The target is an XRE family transcriptional regulator from Candidatus Roizmanbacteria.

Target sequence: MVGYKRLTDISGYIKLLFNVRENFFYEKLGNVILRLRENKKLTQEQLCFLCEINRSYLFKIERGLTNPSIKTLSKICKTLRIKICDLIKKI

Starting antibody Fv, numbered sequentially along each chain: VH: DVQLQESGPSLVKPSQTLSLTCSVTGDSITNDAWSWIRKFPGNRLEYMGYVFTKRNIFYNPSLKSRISITRDTSKNQYYLDLNSVTTEDTATYYCANSLGEYWGQGTLVTVSA VL: DIVLTQSPATLSVTPGNSVSLSCRASQSISDDLHWYQQKSHESPRLLIKFASELESGIPSRFSGSGSGTDFTLSINSVETEDFGMYFCQQVHKLPYTFGGGTKLEIK

This is the structural model for those sequences.
Amino acid sequence: MVGYKRLTDISGYIKLLFNVRENFFYEKLGNVILRLRENKKLTQEQLCFLCEINRSYLFKIERGLTNPSIKTLSKICKTLRIKICDLIKKI
Amino acid sequence: DVQLQESGPSLVKPSQTLSLTCSVTGDSITNDAWSWIRKFPGNRLEYMGYVFTKRNIFYNPSLKSRISITRDTSKNQYYLDLNSVTTEDTATYYCANSLGEYWGQGTLVTVSA
Amino acid sequence: DIVLTQSPATLSVTPGNSVSLSCRASQSISDDLHWYQQKSHESPRLLIKFASELESGIPSRFSGSGSGTDFTLSINSVETEDFGMYFCQQVHKLPYTFGGGTKLEIK
Repeated sequence: MVGYKRLTDISGYIKLLFNVRENFFYEKLGNVILRLRENKKLTQEQLCFLCEINRSYLFKIERGLTNPSIKTLSKICKTLRIKICDLIKKI
Repeated sequence: DVQLQESGPSLVKPSQTLSLTCSVTGDSITNDAWSWIRKFPGNRLEYMGYVFTKRNIFYNPSLKSRISITRDTSKNQYYLDLNSVTTEDTATYYCANSLGEYWGQGTLVTVSA
Repeated sequence: DIVLTQSPATLSVTPGNSVSLSCRASQSISDDLHWYQQKSHESPRLLIKFASELESGIPSRFSGSGSGTDFTLSINSVETEDFGMYFCQQVHKLPYTFGGGTKLEIK
């Protein structure tokens, strides 16, 4: 859908705030989300229900196969009780 | 909304390179990983691989480095190159997004002398 | 590679009756299993994601169940447009693999 910003749309902003220059950004982001979810003992289905997001989308996010929207990341972070900036720092 | 269309030759000679293009409309190819899948005579489906970024690519080991999948974000297209083909590579080739939500119509490629 | 075994290879049914198609994985794949329909001269059509999630636009007479190694696609009250090939696919581990298919045909 048109109208949502993506992480690639704010790539320079992320680099400025956290000084991250890694070529595997999406894979590392996905791994962090997966580990946080598992630490809370949530399945993908449960996280998707709590966040009100599409399971296919979370599946792709965790495997680093998509450019996630800021809106989606915000929903995930709120549910996992972490700020987006702290999520990025863990990458 | 999202539509995929394969294009390329329908006949390729043994030892040549099979080259196909998938044109994607309705979304940017930067938003998903994009796959090639083929169906052999006899209804056997094989997942060939995907491309997302230059560093996030997968090729099925069964293709033994004969395969290359690349993309061009400015044209919103991605490509299959399969080198050194034999008659065993005769199949219908499909492009699809990573989880198979969208498929092209398929293109039959025959490898014959 | 994870092998998916579909049974039966062919299933003959009279329209109006219900059927179940089986897909068995050679190792646990959690619920990372998709079901596709493919009619003659058409591309595969996604029916079910993640073992049980009905894809948008697919009639509710289709349903999926199972987890781990044993999965079932059910069609309640088969209609004439449902005849064709059905494939399962695992998306648990690369390379993703497909089952050999079940042909659903008119009895």

All structures here are computed, and every statement about binding rests on a prediction rather than a measurement.

Design 1 combines heavy N31→Q with light F50→G and is predicted to bind far more weakly than the starting design. Originally, the backbone of heavy N31 hydrogen-bonds to target T66, and the light F50 ring rests against target R55, S56 and F59. The variant cannot be placed reliably on the target. Losing the ring is a plausible cause, although the glutamine may also contribute.

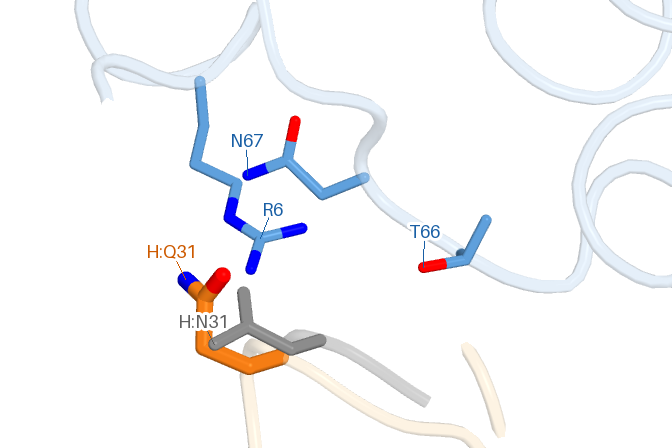
Heavy N31→Q, laid onto the earlier pose near target R6, T66 and N67, with the old side chain gray, the new one orange and target residues blue. Here and below, any dashes link polar atoms that lie close in one sampled model; only those that persist from model to model count as bonds in the text.

Design 2, with light K49→T and V91→I, is expected to enhance affinity. Light I91 keeps valine's contact with target F59 and its backbone hydrogen bond to target R63, and its extra carbon may fit the aromatic ring more closely. The shorter light T49 only grazes target S56, which loses its hydrogen bonds to both light K49 and heavy E101. Neither replacement is tested alone, and both pass into the working design.

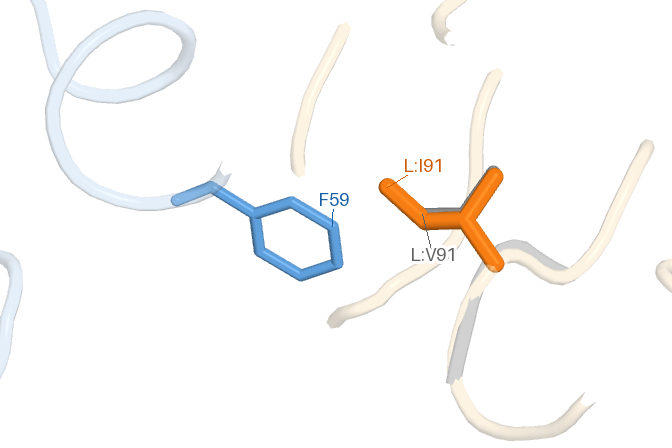
Light V91→I beside target F59.

In design 3, heavy T30→Y and N56→D leave predicted affinity about the same. Heavy Y30 lies against target N67, which threonine hardly reaches. Heavy D56, however, gives up asparagine's hydrogen bond to the target G64 backbone and puts a negative charge near target E27. Gains and losses may cancel, and the pair is not kept.

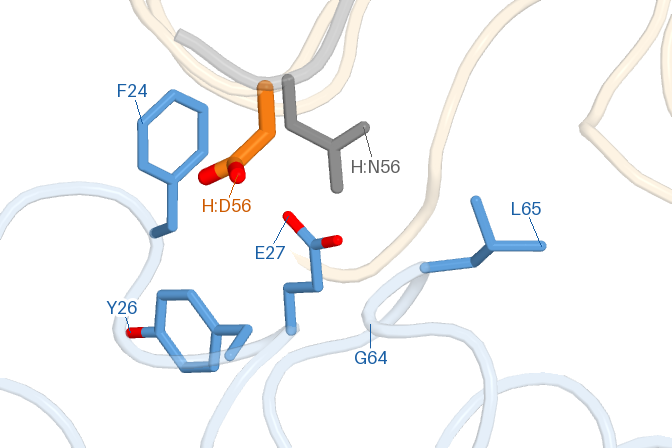
Heavy N56→D with target F24, Y26, E27, G64 and L65.

Design 4 carries heavy D32→Y and F52→H and is expected to be a much weaker binder. In the working design, heavy D32 forms a salt bridge with target K60, and heavy F52 covers target Y26, G64, L65 and T66. Tyrosine adds bulk and removes the charge, while histidine brings polarity to a largely hydrophobic contact. No dependable complex emerges to show which matters more.

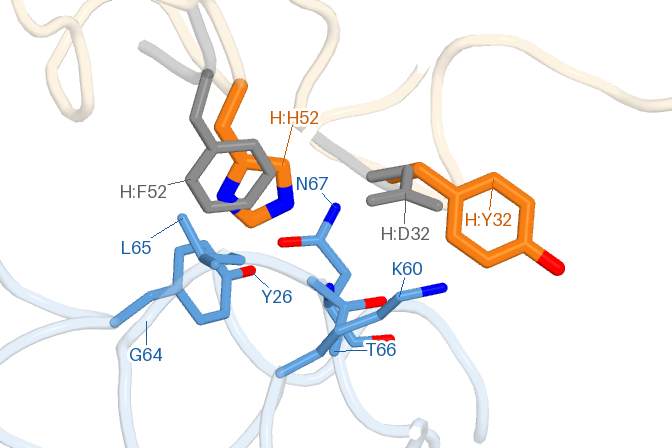
Heavy F52→H and D32→Y with target Y26, K60, G64, L65, T66 and N67.

Light D31→L and I91→R, in design 5, are expected to reduce affinity sharply. Leucine cannot reproduce the salt bridge from light D31 to target R55. Arginine puts a long, positive side chain where light I91 meets target F59, close to the positive target R63. Either could be disruptive, but the binding geometry is too uncertain to tell.

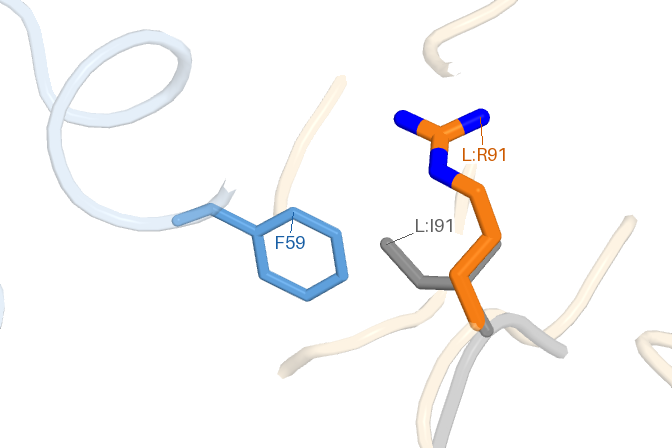
Light I91→R beside target F59.

Design 6 introduces heavy N31→E and R55→H, with little change in predicted affinity. Heavy E31 keeps the backbone hydrogen bond to target T66 but loses the contact and hydrogen bond that asparagine makes with target R6 in the working design. Heavy H55 still lies against target N23 and F24 and adds a hydrogen bond to N23, which may compensate. The working design is unchanged.

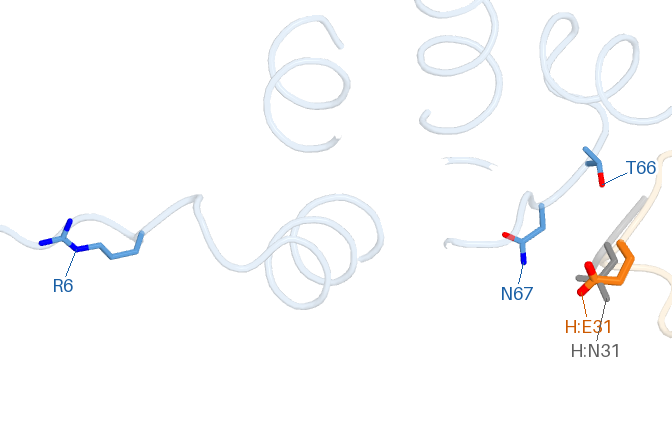
Heavy N31→E with target R6, T66 and N67.

With heavy N31→H and S98→W, design 7 is predicted to bind much more weakly. Heavy N31 normally engages target R6 and T66, while heavy S98 just brushes target K60. The new contacts are unknown because the model finds no convincing placement. Tryptophan may be too large for the serine's space, though histidine's effect cannot be separated.

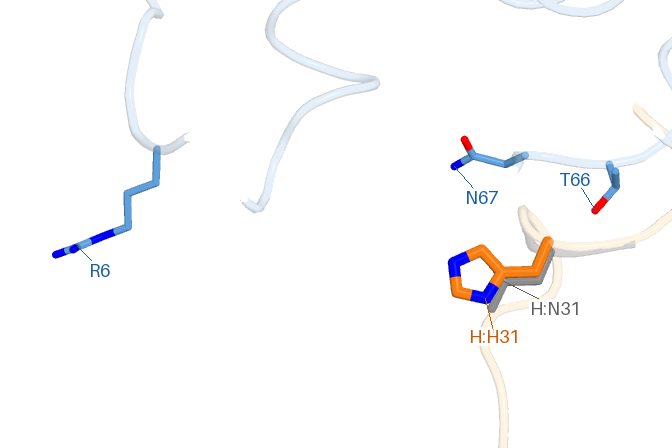
Heavy N31→H with target R6, T66 and N67.

Design 8 pairs heavy D32→N with N97→D and is expected to bind about as tightly as the working design. Heavy N32 trades the salt bridge with target K60 for a hydrogen bond to target T66, and heavy D97, like asparagine, has only marginal contact with K60. Heavy N31 and F52 gain contacts with target N67. The salt bridge thus seems replaceable in this setting, but the pair is not adopted.

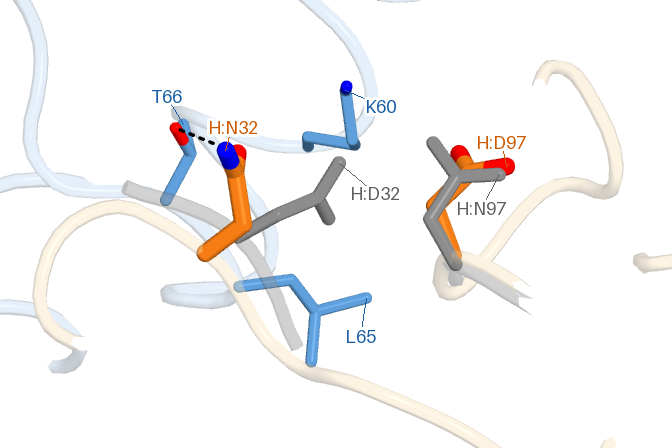
Heavy D32→N and N97→D with target K60, L65 and T66.

A large loss of affinity is predicted for design 9, which carries heavy R55→T and light I91→E. Heavy T55 preserves the contacts with target N23 and F24 and adds a hydrogen bond to the F24 backbone. Light E91 keeps its backbone bond to target R63 but no longer touches target F59, and R63 exchanges its bond to light H92 for one to light Y96. Putting a carboxylate in place of a hydrophobic contact is the likelier cause.

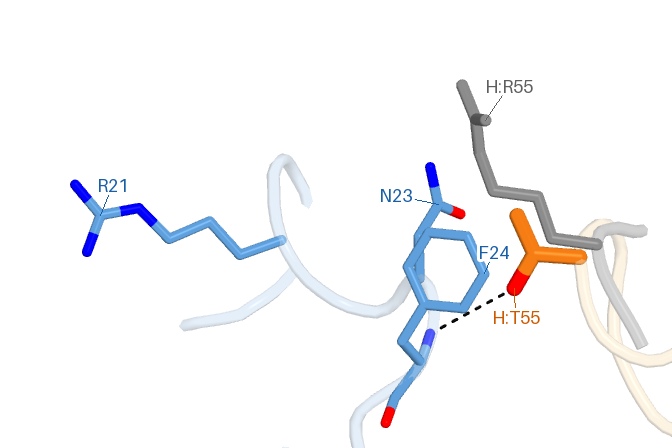
Heavy R55→T with target R21, N23 and F24.

Design 10 makes the CDR-H2 replacements heavy F52→L, R55→G and N56→D, and is predicted to bind more tightly. Heavy L52 retains target Y26, L65 and T66 while releasing G64. Heavy G55 replaces arginine's contacts with a backbone-to-backbone hydrogen bond to target F24. Heavy D56 leaves target G64, settles against F24 and Y26, and hydrogen-bonds to the backbone of F25, Y26 and E27. Heavy T30 and N31 also gain bonds to target N67.

Aspartate suits the exposed backbone amides typical of a helix start. It makes no such bonds in design 3, so the smaller neighbors may be what lets it reach them. All three replacements join the working design.

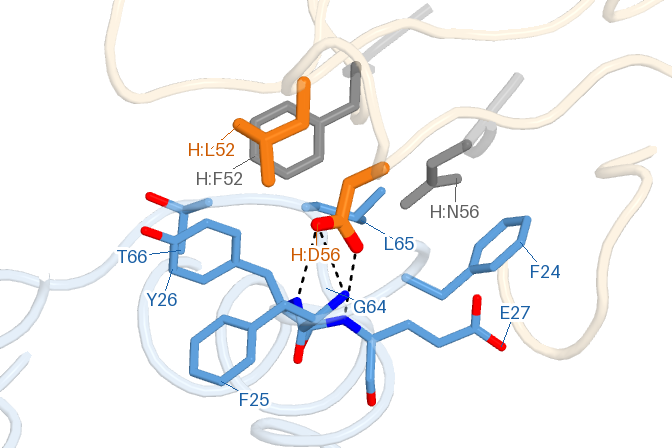
Heavy F52→L and N56→D with target F24, F25, Y26, E27, G64, L65 and T66.

Design 11, containing heavy D32→V and light I91→L, is expected to be a far weaker binder. Valine can offer neither the salt bridge to target K60 nor the alternative hydrogen bond seen with asparagine. Leucine remains hydrophobic but branches differently from isoleucine, which may spoil the fit to target F59. With no trustworthy model of the complex, both explanations are tentative.

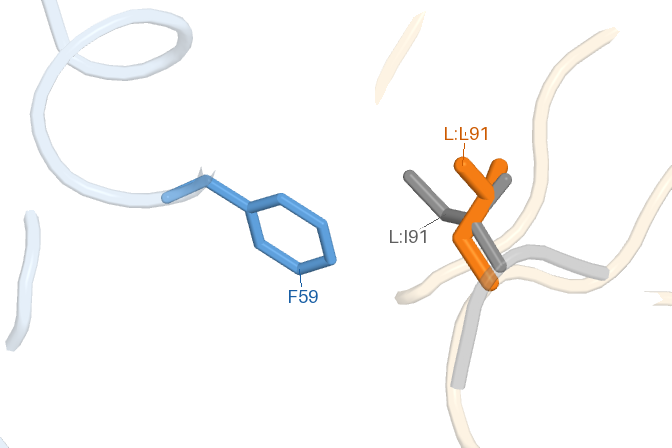
Light I91→L, laid onto the earlier pose beside target F59.

Light D32→E and L94→R make design 12 a stronger predicted binder. The longer light E32 maintains the salt bridge that aspartate makes with target R63 in the working design, and also reaches target F59. Light R94 forms a salt bridge with target E27, where leucine has no consistent contact. Its charge may also offset the repulsion between E27 and heavy D56, which now lie close together. Light E53 loses a salt bridge to target R55, but the pair is carried forward.

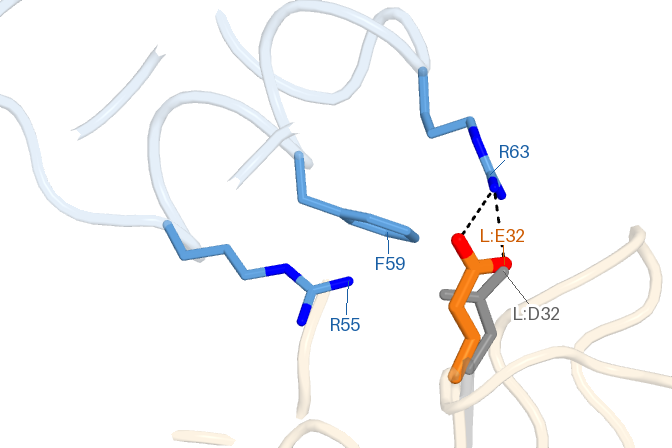
Light D32→E with target R55, F59 and R63.

Design 13 combines heavy L52→I, heavy T53→M and light D31→G, which together are expected to reduce affinity greatly. Heavy I52 still touches target Y26, L65 and T66, and heavy M53 still touches Y26. Light G31 loses the salt bridge to target R55, although it also removes a like charge near target E45. That lost bridge, with the lost bond from heavy N31 to target N67, may account for the decline.

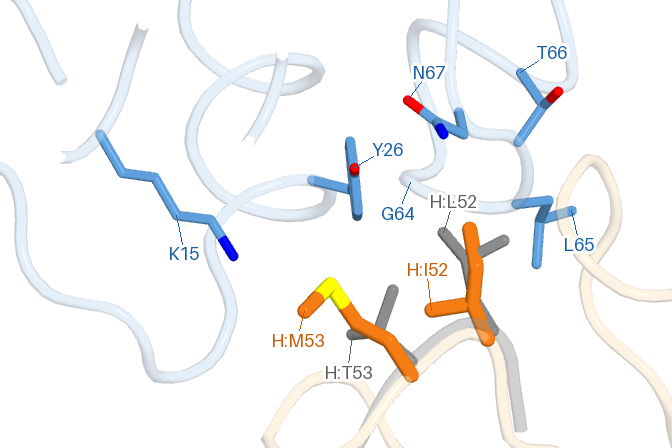
Heavy L52→I and T53→M with target K15, Y26, G64, L65, T66 and N67.

For design 14, heavy G55→E and D56→Y, much weaker binding is predicted. Heavy E55 touches target N23 but forfeits glycine's backbone bond to target F24 and approaches the negative target E22. Heavy Y56 spreads along target E22 to Y26 with backbone hydrogen bonds, yet loses the bond to target E27. The salt bridge from light R94 to E27 also disappears. Broader contact apparently cannot replace the close fit of glycine and aspartate.

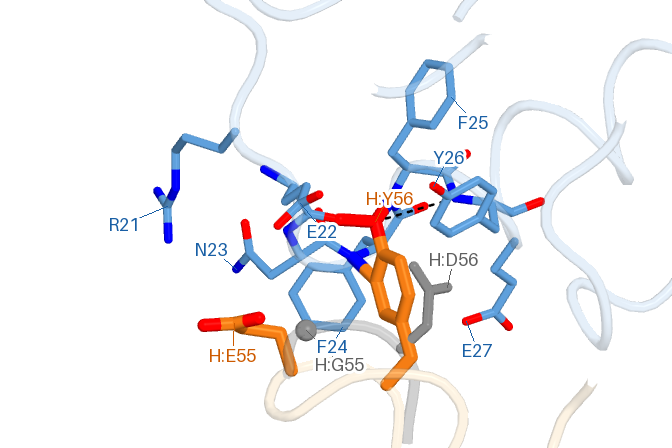
Heavy D56→Y and G55→E with target R21 through E27.

Design 15 introduces heavy A33→G and light R94→T and is predicted to bind far less tightly. Heavy G33 keeps the backbone hydrogen bond to target L65 but lacks the methyl group that rests against it. Light T94 makes no lasting target contact, so the salt bridge with target E27 is gone. Both losses could contribute.

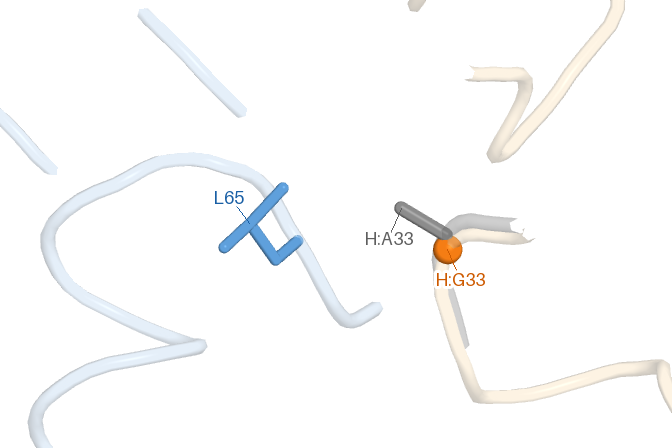
Heavy A33→G beside target L65.

The best overall is design 12, which is expected to be a much stronger binder than the starting design and has a confidently modelled interface. It carries heavy F52→L, R55→G and N56→D, with light D32→E, K49→T, V91→I and L94→R.

Final sequence: VH: DVQLQESGPSLVKPSQTLSLTCSVTGDSITNDAWSWIRKFPGNRLEYMGYVLTKGDIFYNPSLKSRISITRDTSKNQYYLDLNSVTTEDTATYYCANSLGEYWGQGTLVTVSA VL: DIVLTQSPATLSVTPGNSVSLSCRASQSISDELHWYQQKSHESPRLLITFASELESGIPSRFSGSGSGTDFTLSINSVETEDFGMYFCQQIHKRPYTFGGGTKLEIK

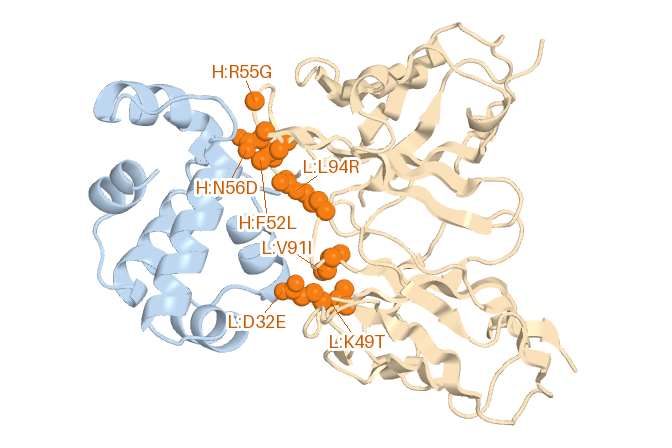
The final complex, with the target pale blue, the binder pale orange and side chains that differ from the start as orange spheres.

The predictions favor hydrophobic cover for two target patches: light F50, light I91 and heavy L99 around F59, and heavy A33, Y50 and L52 around L65. They favor the compact combination of heavy L52, G55 and D56, which hydrogen-bonds to the target backbone from F24 to E27. Complementary charges complete the interface, with light D31 facing target R55, light E32 facing R63, heavy D32 and E101 facing K60, and light R94 facing E27.

Because replacements are tested in groups, individual effects remain inferences. On that basis, the predictions argue against charge at light 91, hydrophobic residues at heavy 32, added bulk at heavy 98 or in the heavy G55–D56 pair, and trimming away the side chains of heavy A33, light D31, light F50 or light R94.